User: The target is tumor necrosis factor alpha-induced protein 8: MHSEAEESKEVATDVFNSKNLAVQAQKKILGKMVSKSIATTLIDDTSSEVLDELYRVTREYTQNKKEAEKIIKNLIKTVIKLAILYRNNQFNQDELALMEKFKKKVHQLAMTVVSFHQVDYTFDRNVLSRLLNECREMLHQIIQRHLTAKSHGRVNNVFDHFSDCEFLAALYNPFGNFKPHLQKLCDGINKMLDEENI

The starting nanobody is: QVQLVESGGGSVQPGGSLRLSCVVSGYDISILAYGWFRQVPGKGLEWVSGIYTKSSSTYYADSVKGRFTISQDNAKNTVYLQMNSLKPEDTAMYYCAALPLNQYQGIVAVYWGKGTQVTVSS

Folding the sequences together gives this model.
Amino acid sequence: MHSEAEESKEVATDVFNSKNLAVQAQKKILGKMVSKSIATTLIDDTSSEVLDELYRVTREYTQNKKEAEKIIKNLIKTVIKLAILYRNNQFNQDELALMEKFKKKVHQLAMTVVSFHQVDYTFDRNVLSRLLNECREMLHQIIQRHLTAKSHGRVNNVFDHFSDCEFLAALYNPFGNFKPHLQKLCDGINKMLDEENI
Amino acid sequence: QVQLVESGGGSVQPGGSLRLSCVVSGYDISILAYGWFRQVPGKGLEWVSGIYTKSSSTYYADSVKGRFTISQDNAKNTVYLQMNSLKPEDTAMYYCAALPLNQYQGIVAVYWGKGTQVTVSS
């Protein structure tokens, strides 16, 4: 009862909803790529919470709602396309091996993001930027046979923003405005780690 | 090419003890600090303990103070976690982390092990 009223009061500041965008994107992509439907939503509630917080951080940093929406939409589309290719057994053995390496790298990235928040004096922007760019390069190789130049462009749009050292430094600045956002982001990442989503 | 290998995990009853080890191998690099983290069911990744290699200063999360002891053997690039008086809530995948220091470039990476499972159950 009170949560609905409190949610209504906060709606005036930001109404981005990655879960709705993910459902719509999944439906559209499946209609174009495969006539078979996939029974489950590919982006779950925990992932949607993380995506919403990534949007809020990006919007605050860029001061540009449209650019922030574009970046998060491109991330959502990339994740959905990757998941569909995987579930439809489109990857050959070399690509499956690269997917396993990619999953391990993302897990290391998630642990590093959270650990830098928990032990903040260890934070290093170049470490995170380097790790993100390793993920980017693996992702380009994984999708190379399957997706178009447009999809490579979406990957670059996402990673250009998140791997930027000035963005990372602002996000982790203990005297900056992003500390509450970083906390919520890390809480969501910890849920994903616990659920073995990453 | 740096690798961290944890060992010493396993299953124990409440009140039992385990000793975890983490060996850093690969090319010779200076390690500034070691840390132990754990992935606790329902709680995510949680810092447990840390040690600075030069000073041997040790630090602990409140939840493990008095029960866990971190120690090191710098000649072997090894860090240990002695876990006594184990409780069911200590059940987790335990990860070693190392923060190497390159004298010319500073901190160059955070290295993580693959993890070792600790299970505390009746």
């Amino acid at each position: 009862m009170h949560s609905e009223a409190e949610e209504s009061k906060e709606v005036a500041t930001d109404v981005f909803n990655s879960k709705n965008l993910a459902v719509q994107a999944q439906k559209k992509i499946l209609g174009k790529m495969v006539s078979k439907s996939i029974a489950t939503t590919l982006i779950d509630d925990t992932s949607s919470e993380v995506l919403d917080e990534l949007y809020r951080v990006t919007r605050e940093y860029t001061q540009n709602k449209k650019e922030a929406e574009k970046i998060i939409k491109n991330l959502i589309k990339t994740v959905i396309k990757l998941a569909i290719l995987y579930r439809n057994n489109q990857f050959n053995q070399d690509e499956l091996a690269l997917m396993e390496k990619f999953k391990k790298k993302v897990h290391q990235l998630a642990m590093t993001v959270v650990s830098f928040h928990q032990v903040d004096y260890t934070f290093d922007r170049n470490v995170l930027s380097r790790l993100l760019n390793e993920c980017r390069e693996m992702l380009h190789q994984i999708i190379q046979r399957h997706l178009t130049a447009k999809s490579h462009g979406r990957v670059n749009n996402v990673f250009d923003h998140f791997s930027d050292c000035e963005f990372l430094a602002a996000l982790y600045n203990p005297f900056g405005n992003f500390k509450p956002h970083l906390q919520k982001l890390c809480d969501g990442i910890n849920k994903m780690l616990d659920e073995e989503n990453i | 090419q740096v690798q961290l290998v944890e060992s010493g995990g396993g299953s124990v009853q409440p009140g039992g003890s385990l000793r975890l080890s983490c060996v850093v191998s690969g090319y010779d690099i200076s390690i500034l600090a070691y840390g132990w983290f754990r992935q606790v069911p329902g709680k995510g990744l949680e810092w447990v303990s840390g040690i600075y290699t030069k000073s041997s200063s040790t630090y602990y999360a409140d939840s493990v103070k008095g029960r866990f002891t971190i120690s090191q053997d710098n000649a072997k690039n090894t860090v240990y976690l002695q876990m006594n008086s184990l409780k069911p809530e200590d059940t987790a995948m335990y990860y070693c982390a190392a923060l190497p220091l390159n004298q010319y470039q500073g901190i160059v990476a955070v290295y993580w092990g693959k993890g070792t499972q600790v299970t505390v159950s009746s």

Expert: All structures and outcomes here are computed predictions, not measurements.

User: Numbering each chain sequentially, what do Leu99→Val and Val110→Asn do in the binder's CDR3?

Expert: Leu99 rests against target Thr122, and Val110 against target Phe116. The mutant ranks far worse and has no reliable pose. Reduced hydrophobic contact may be responsible, though the two effects cannot be separated.

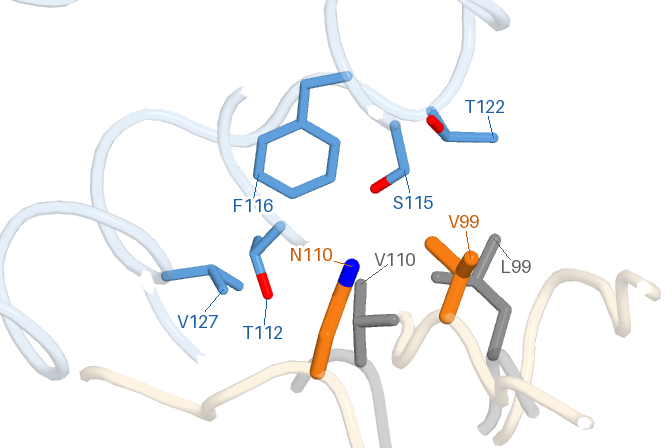
Leu99→Val and Val110→Asn, with old side chains gray, new ones orange, and target residues including Phe116 and Thr122 blue. The close-ups each come from a single predicted structure, whose polar contacts are dashed; the description keeps to bonds found in a majority of the models.

User: What about Val108→Glu with Ala109→Ser?

Expert: In CDR3, Val108's backbone hydrogen-bonds to target Arg130, while Ala109 grazes target Val127. The modelled interface deteriorates sharply, leaving the binder's placement uncertain. This stretch may tolerate added polarity poorly, despite the nearby arginine.

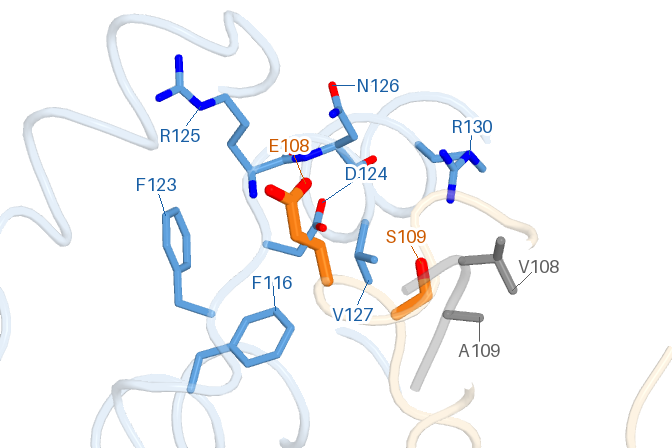
Val108→Glu and Ala109→Ser, overlaid on the parent pose near target Val127 and Arg130.

User: And Tyr59→Thr?

Expert: This CDR2 tyrosine has no consistent target contact. The mutant ranks better and becomes the parent sequence. Thr59 makes no consistent contact either, but binder Gln39 gains a hydrogen bond to target Leu193's backbone, and binder Tyr52 leaves target Tyr121. The benefit is presumably indirect.

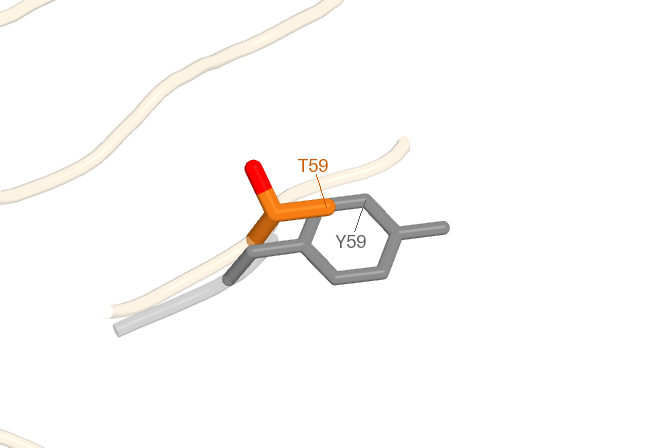
Tyr59→Thr, with no target residue close enough to draw.

User: How does Val110→Tyr fare?

Expert: Val110 now lies against target Thr112 and Phe116. Tyrosine ranks much worse, although it keeps both contacts and hydrogen-bonds to target Ser115. Its ring may be too bulky to sit comfortably against this helix.

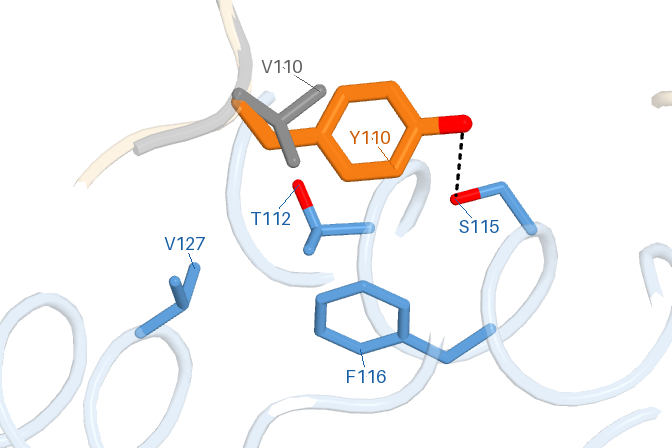
Val110→Tyr beside target Thr112, Ser115 and Phe116.

User: What if Leu99→Met accompanies Val108→Phe?

Expert: Leu99 only brushes target Thr122 here, and Val108 has its backbone bond to target Arg130. The modelled interface deteriorates. Both contacts persist with the new residues, so they do not explain the decline.

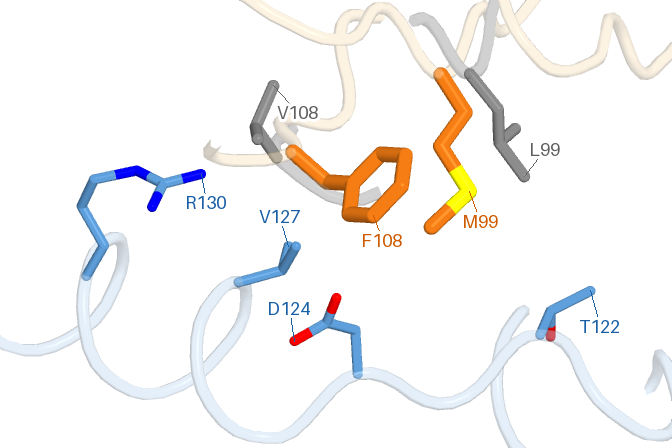
Leu99→Met and Val108→Phe near target Thr122, Val127 and Arg130.

User: What happens with Ala109→Tyr?

Expert: Ala109 lightly touches target Val127 and Arg130. This mutant ranks far worse, with no dependable binding geometry. A place occupied by a methyl group probably lacks room for an aromatic ring.

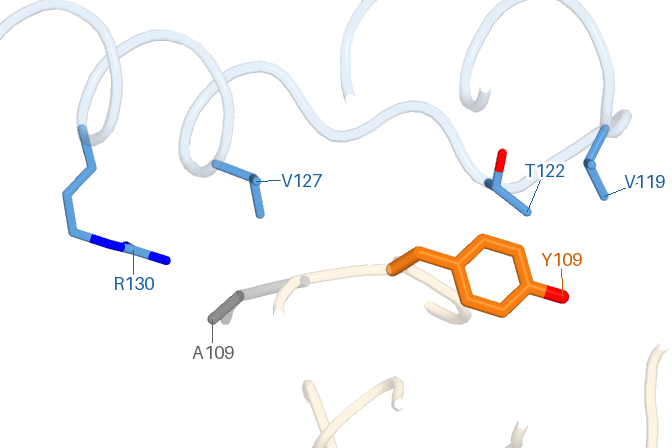
Ala109→Tyr, overlaid on the parent pose near target Val127 and Arg130.

User: And Leu99→Pro?

Expert: Leu99 has just a glancing contact with target Thr122. The modelled interface deteriorates severely, and no convincing pose emerges. Proline restricts the backbone and removes its amide hydrogen, which could distort the base of CDR3.

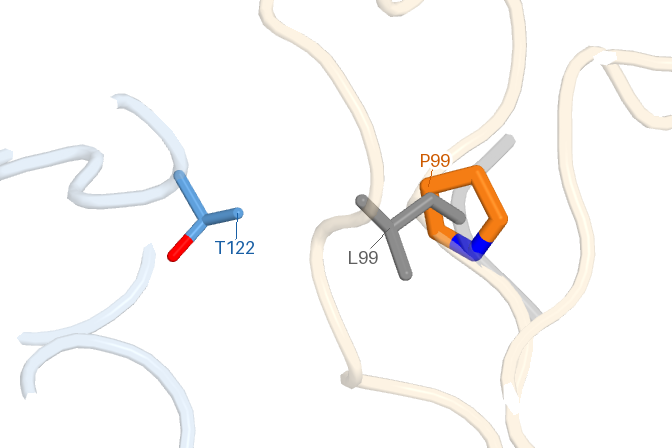
Leu99→Pro beside target Thr122.

User: What does Ala109→Arg do?

Expert: The alanine sits just within reach of target Val127 and Arg130. Arginine ranks far worse and cannot be placed reliably. As with tyrosine, crowding is plausible, perhaps compounded by repulsion from target Arg130.

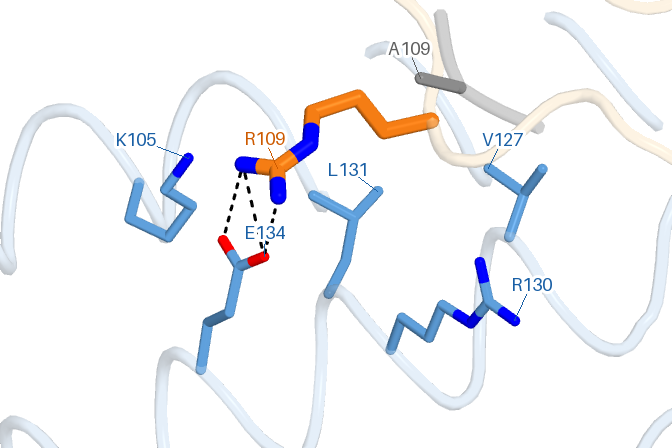
Ala109→Arg near target Val127, Arg130 and Glu134.

User: How about Tyr34→Val with Lys54→Arg?

Expert: Neither Tyr34 in CDR1 nor Lys54 in CDR2 steadily touches the target. The modelled interface improves, and both substitutions enter the parent sequence. The new residues also lack steady contacts, but binder Ile107 now meets target Thr122, while binder Val110 loses target Thr112. CDR3 may be settling differently.

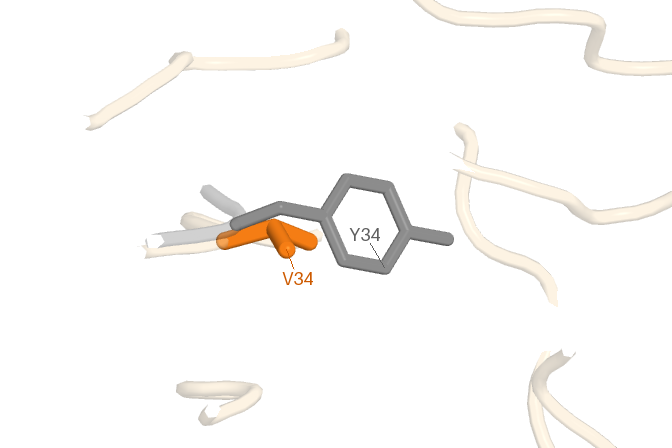
Tyr34→Val, with no target residue near enough to show.

User: What about the reversal Arg54→Lys?

Expert: Arg54 has no regular partner on the target. Restoring lysine ranks better and is carried forward, though contacts offer no explanation, since it has no partner either. This isolates Tyr34→Val as the helpful half of the previous pair.

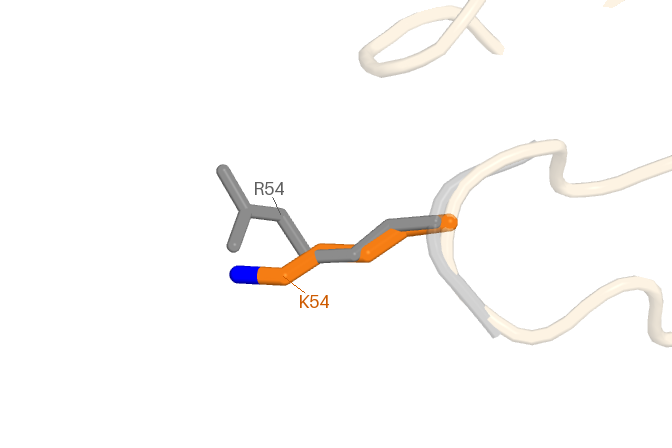
Arg54→Lys, with no target residue within drawing range.

User: How does Val108→Leu compare?

Expert: Val108 bonds to target Arg130 through its backbone. The ranking is essentially unchanged, so the parent sequence keeps valine. Leucine preserves the bond, consistent with a main-chain interaction that tolerates a similar aliphatic side chain.

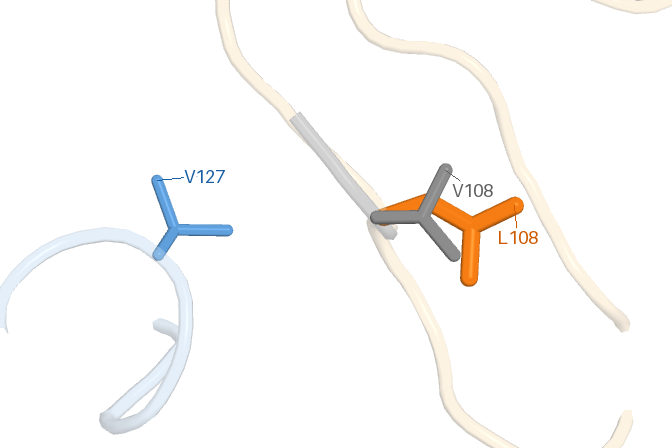
Val108→Leu beside target Val127.

User: And Leu99→Met alone?

Expert: Leu99 sits against target Thr122. The mutant ranks worse. Methionine keeps that contact, but binder Ile107 shifts from target Thr122 to Phe116, Asp124 and Val127. The longer, flexible side chain may rearrange the loop unfavorably despite the added contacts.

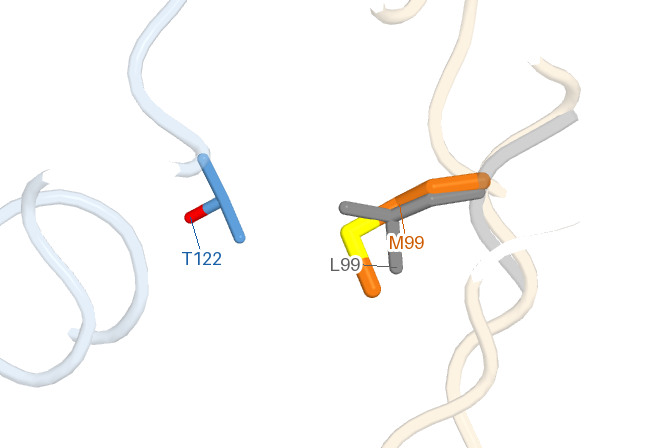
Leu99→Met beside target Thr122.

User: What comes of Leu99→Phe with Val108→Asn?

Expert: Leu99 contacts target Thr122, and Val108's backbone bonds to target Arg130. The modelled interface deteriorates greatly. Both interactions survive, with Phe99 also reaching target Ser115 and Phe116, and Asn108 leaning on Arg130. Among other shifts, binder Ile107 loses target Thr122 and binder Val110 loses target Val127. The loop may be displaced, but neither substitution can be blamed individually.

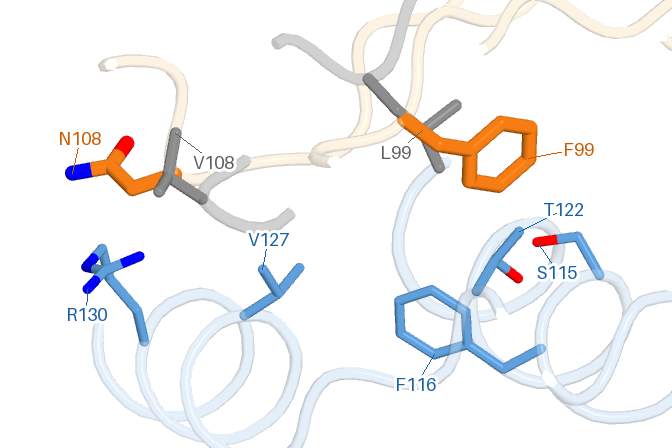
Leu99→Phe and Val108→Asn near target Ser115, Phe116, Thr122 and Arg130.

User: What does Val110→Tyr do in the current parent sequence?

Expert: Val110 nestles against target Phe116 and Val127. Tyrosine again ranks far worse. It touches target Thr112 and Phe116 and makes a backbone hydrogen bond to target Gln108. Meanwhile, binder Gln39, Tyr95 and Leu99 lose their respective contacts with target Leu193, Met111 and Thr122, suggesting that accommodating the ring shifts the whole nanobody.

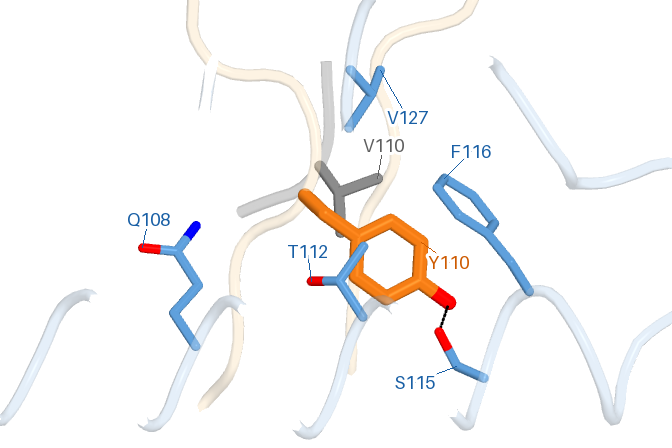
Val110→Tyr among target Gln108, Thr112, Phe116 and Val127.

User: And Gln105→Asn together with Val110→Asn?

Expert: Gln105 in CDR3 skims target Asp124, while Val110 meets target Phe116 and Val127. The pair ranks far worse and yields no trustworthy pose. A polar amide probably suits valine's hydrophobic partners poorly, although Val110→Asn is not isolated here.

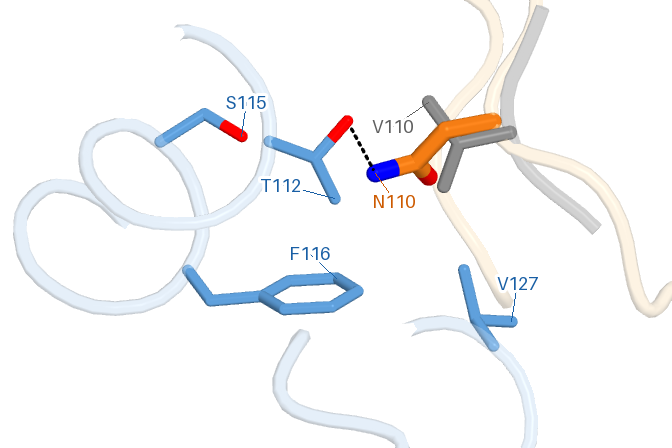
Val110→Asn near target Phe116 and Val127.

User: How does Val108→Phe do by itself?

Expert: Valine supplies the backbone bond to target Arg130. With phenylalanine, the modelled interface deteriorates. Phe108 only grazes target Val127 and Arg130, and binder Ile107 loses target Thr122. The ring may disturb the loop's fit. The missing bond is unlikely to be the whole reason, since it survives when Leu99→Met is also present and that mutant ranks worse too.

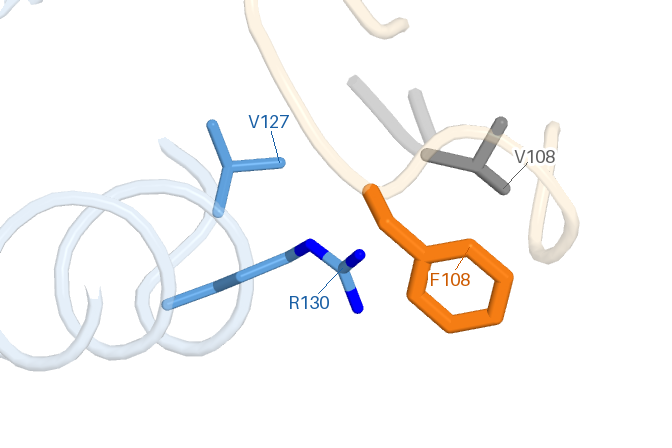
Val108→Phe beside target Val127 and Arg130.

User: What about Ile107→Glu?

Expert: This CDR3 isoleucine leans on target Thr122. The mutant ranks much worse. Glutamate forms a salt bridge with target Arg130 instead, while binder Tyr52 regains target Tyr121 and binder Gln39 loses target Leu193. The charge pair apparently cannot compensate for the lost packing.

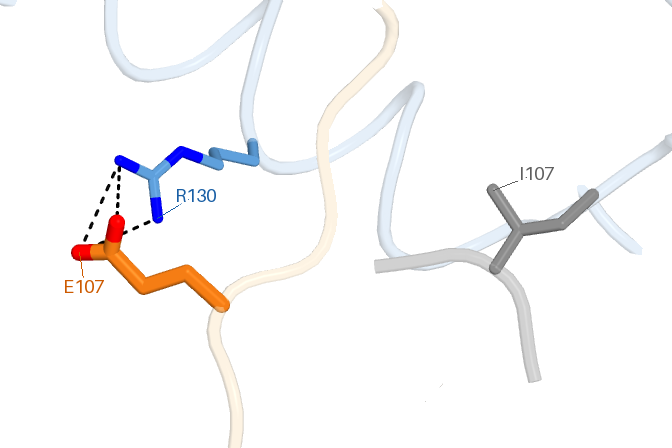
Ile107→Glu near target Arg130, with the parent binder overlaid on the mutant's pose.

User: And Val110→Gln?

Expert: Val110 touches the nonpolar side chains of target Phe116 and Val127. The modelled interface deteriorates drastically, with no credible placement. Glutamine is longer and more polar, and either property could spoil the fit.

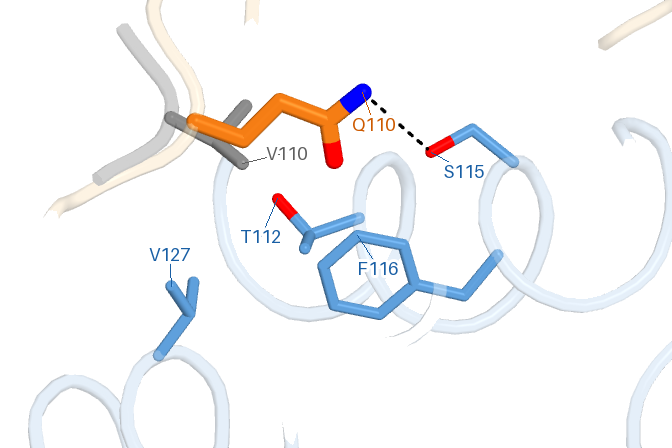
Val110→Gln near target Phe116 and Val127.

User: Which design ranks best overall, and what does this target want from a binder?

Expert: The best carries Tyr34→Val and Tyr59→Thr: QVQLVESGGGSVQPGGSLRLSCVVSGYDISILAVGWFRQVPGKGLEWVSGIYTKSSSTTYADSVKGRFTISQDNAKNTVYLQMNSLKPEDTAMYYCAALPLNQYQGIVAVYWGKGTQVTVSS

It ranks far better than the start, and its predicted interface is moderately confident.

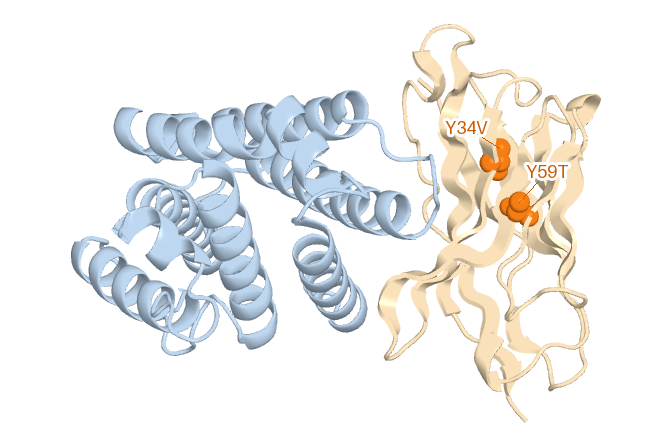
The final complex, with the target pale blue, the binder pale orange and side chains differing from the start as orange spheres.

Much of the modelled interface rests on framework residues that these mutants leave untested. Binder Phe37, Leu45, Trp47, Tyr95 and Trp112 provide aromatic and aliphatic surfaces around target Met111, Ser115 and Val119, and Trp112 hydrogen-bonds to target Thr112. Backbone hydrogen bonds link binder Gly42, Leu45 and Trp47 to the target patch formed by Gln118, Asn190 and Asp194, while binder Gln39 touches target Leu193.

In CDR3, the predictions favor modest hydrophobic side chains: Leu99 and Ile107 against target Thr122, valine or leucine at 108 with its backbone bonded to target Arg130, a small Ala109, and Val110 against target Phe116 and Val127. Away from the contacts, they favor the smaller Val34 and Thr59 over tyrosines, and Lys54 over arginine. They disfavor methionine or proline at 99 and the aromatic, charged or polar replacements tried along CDR3, even when those add a hydrogen bond or salt bridge.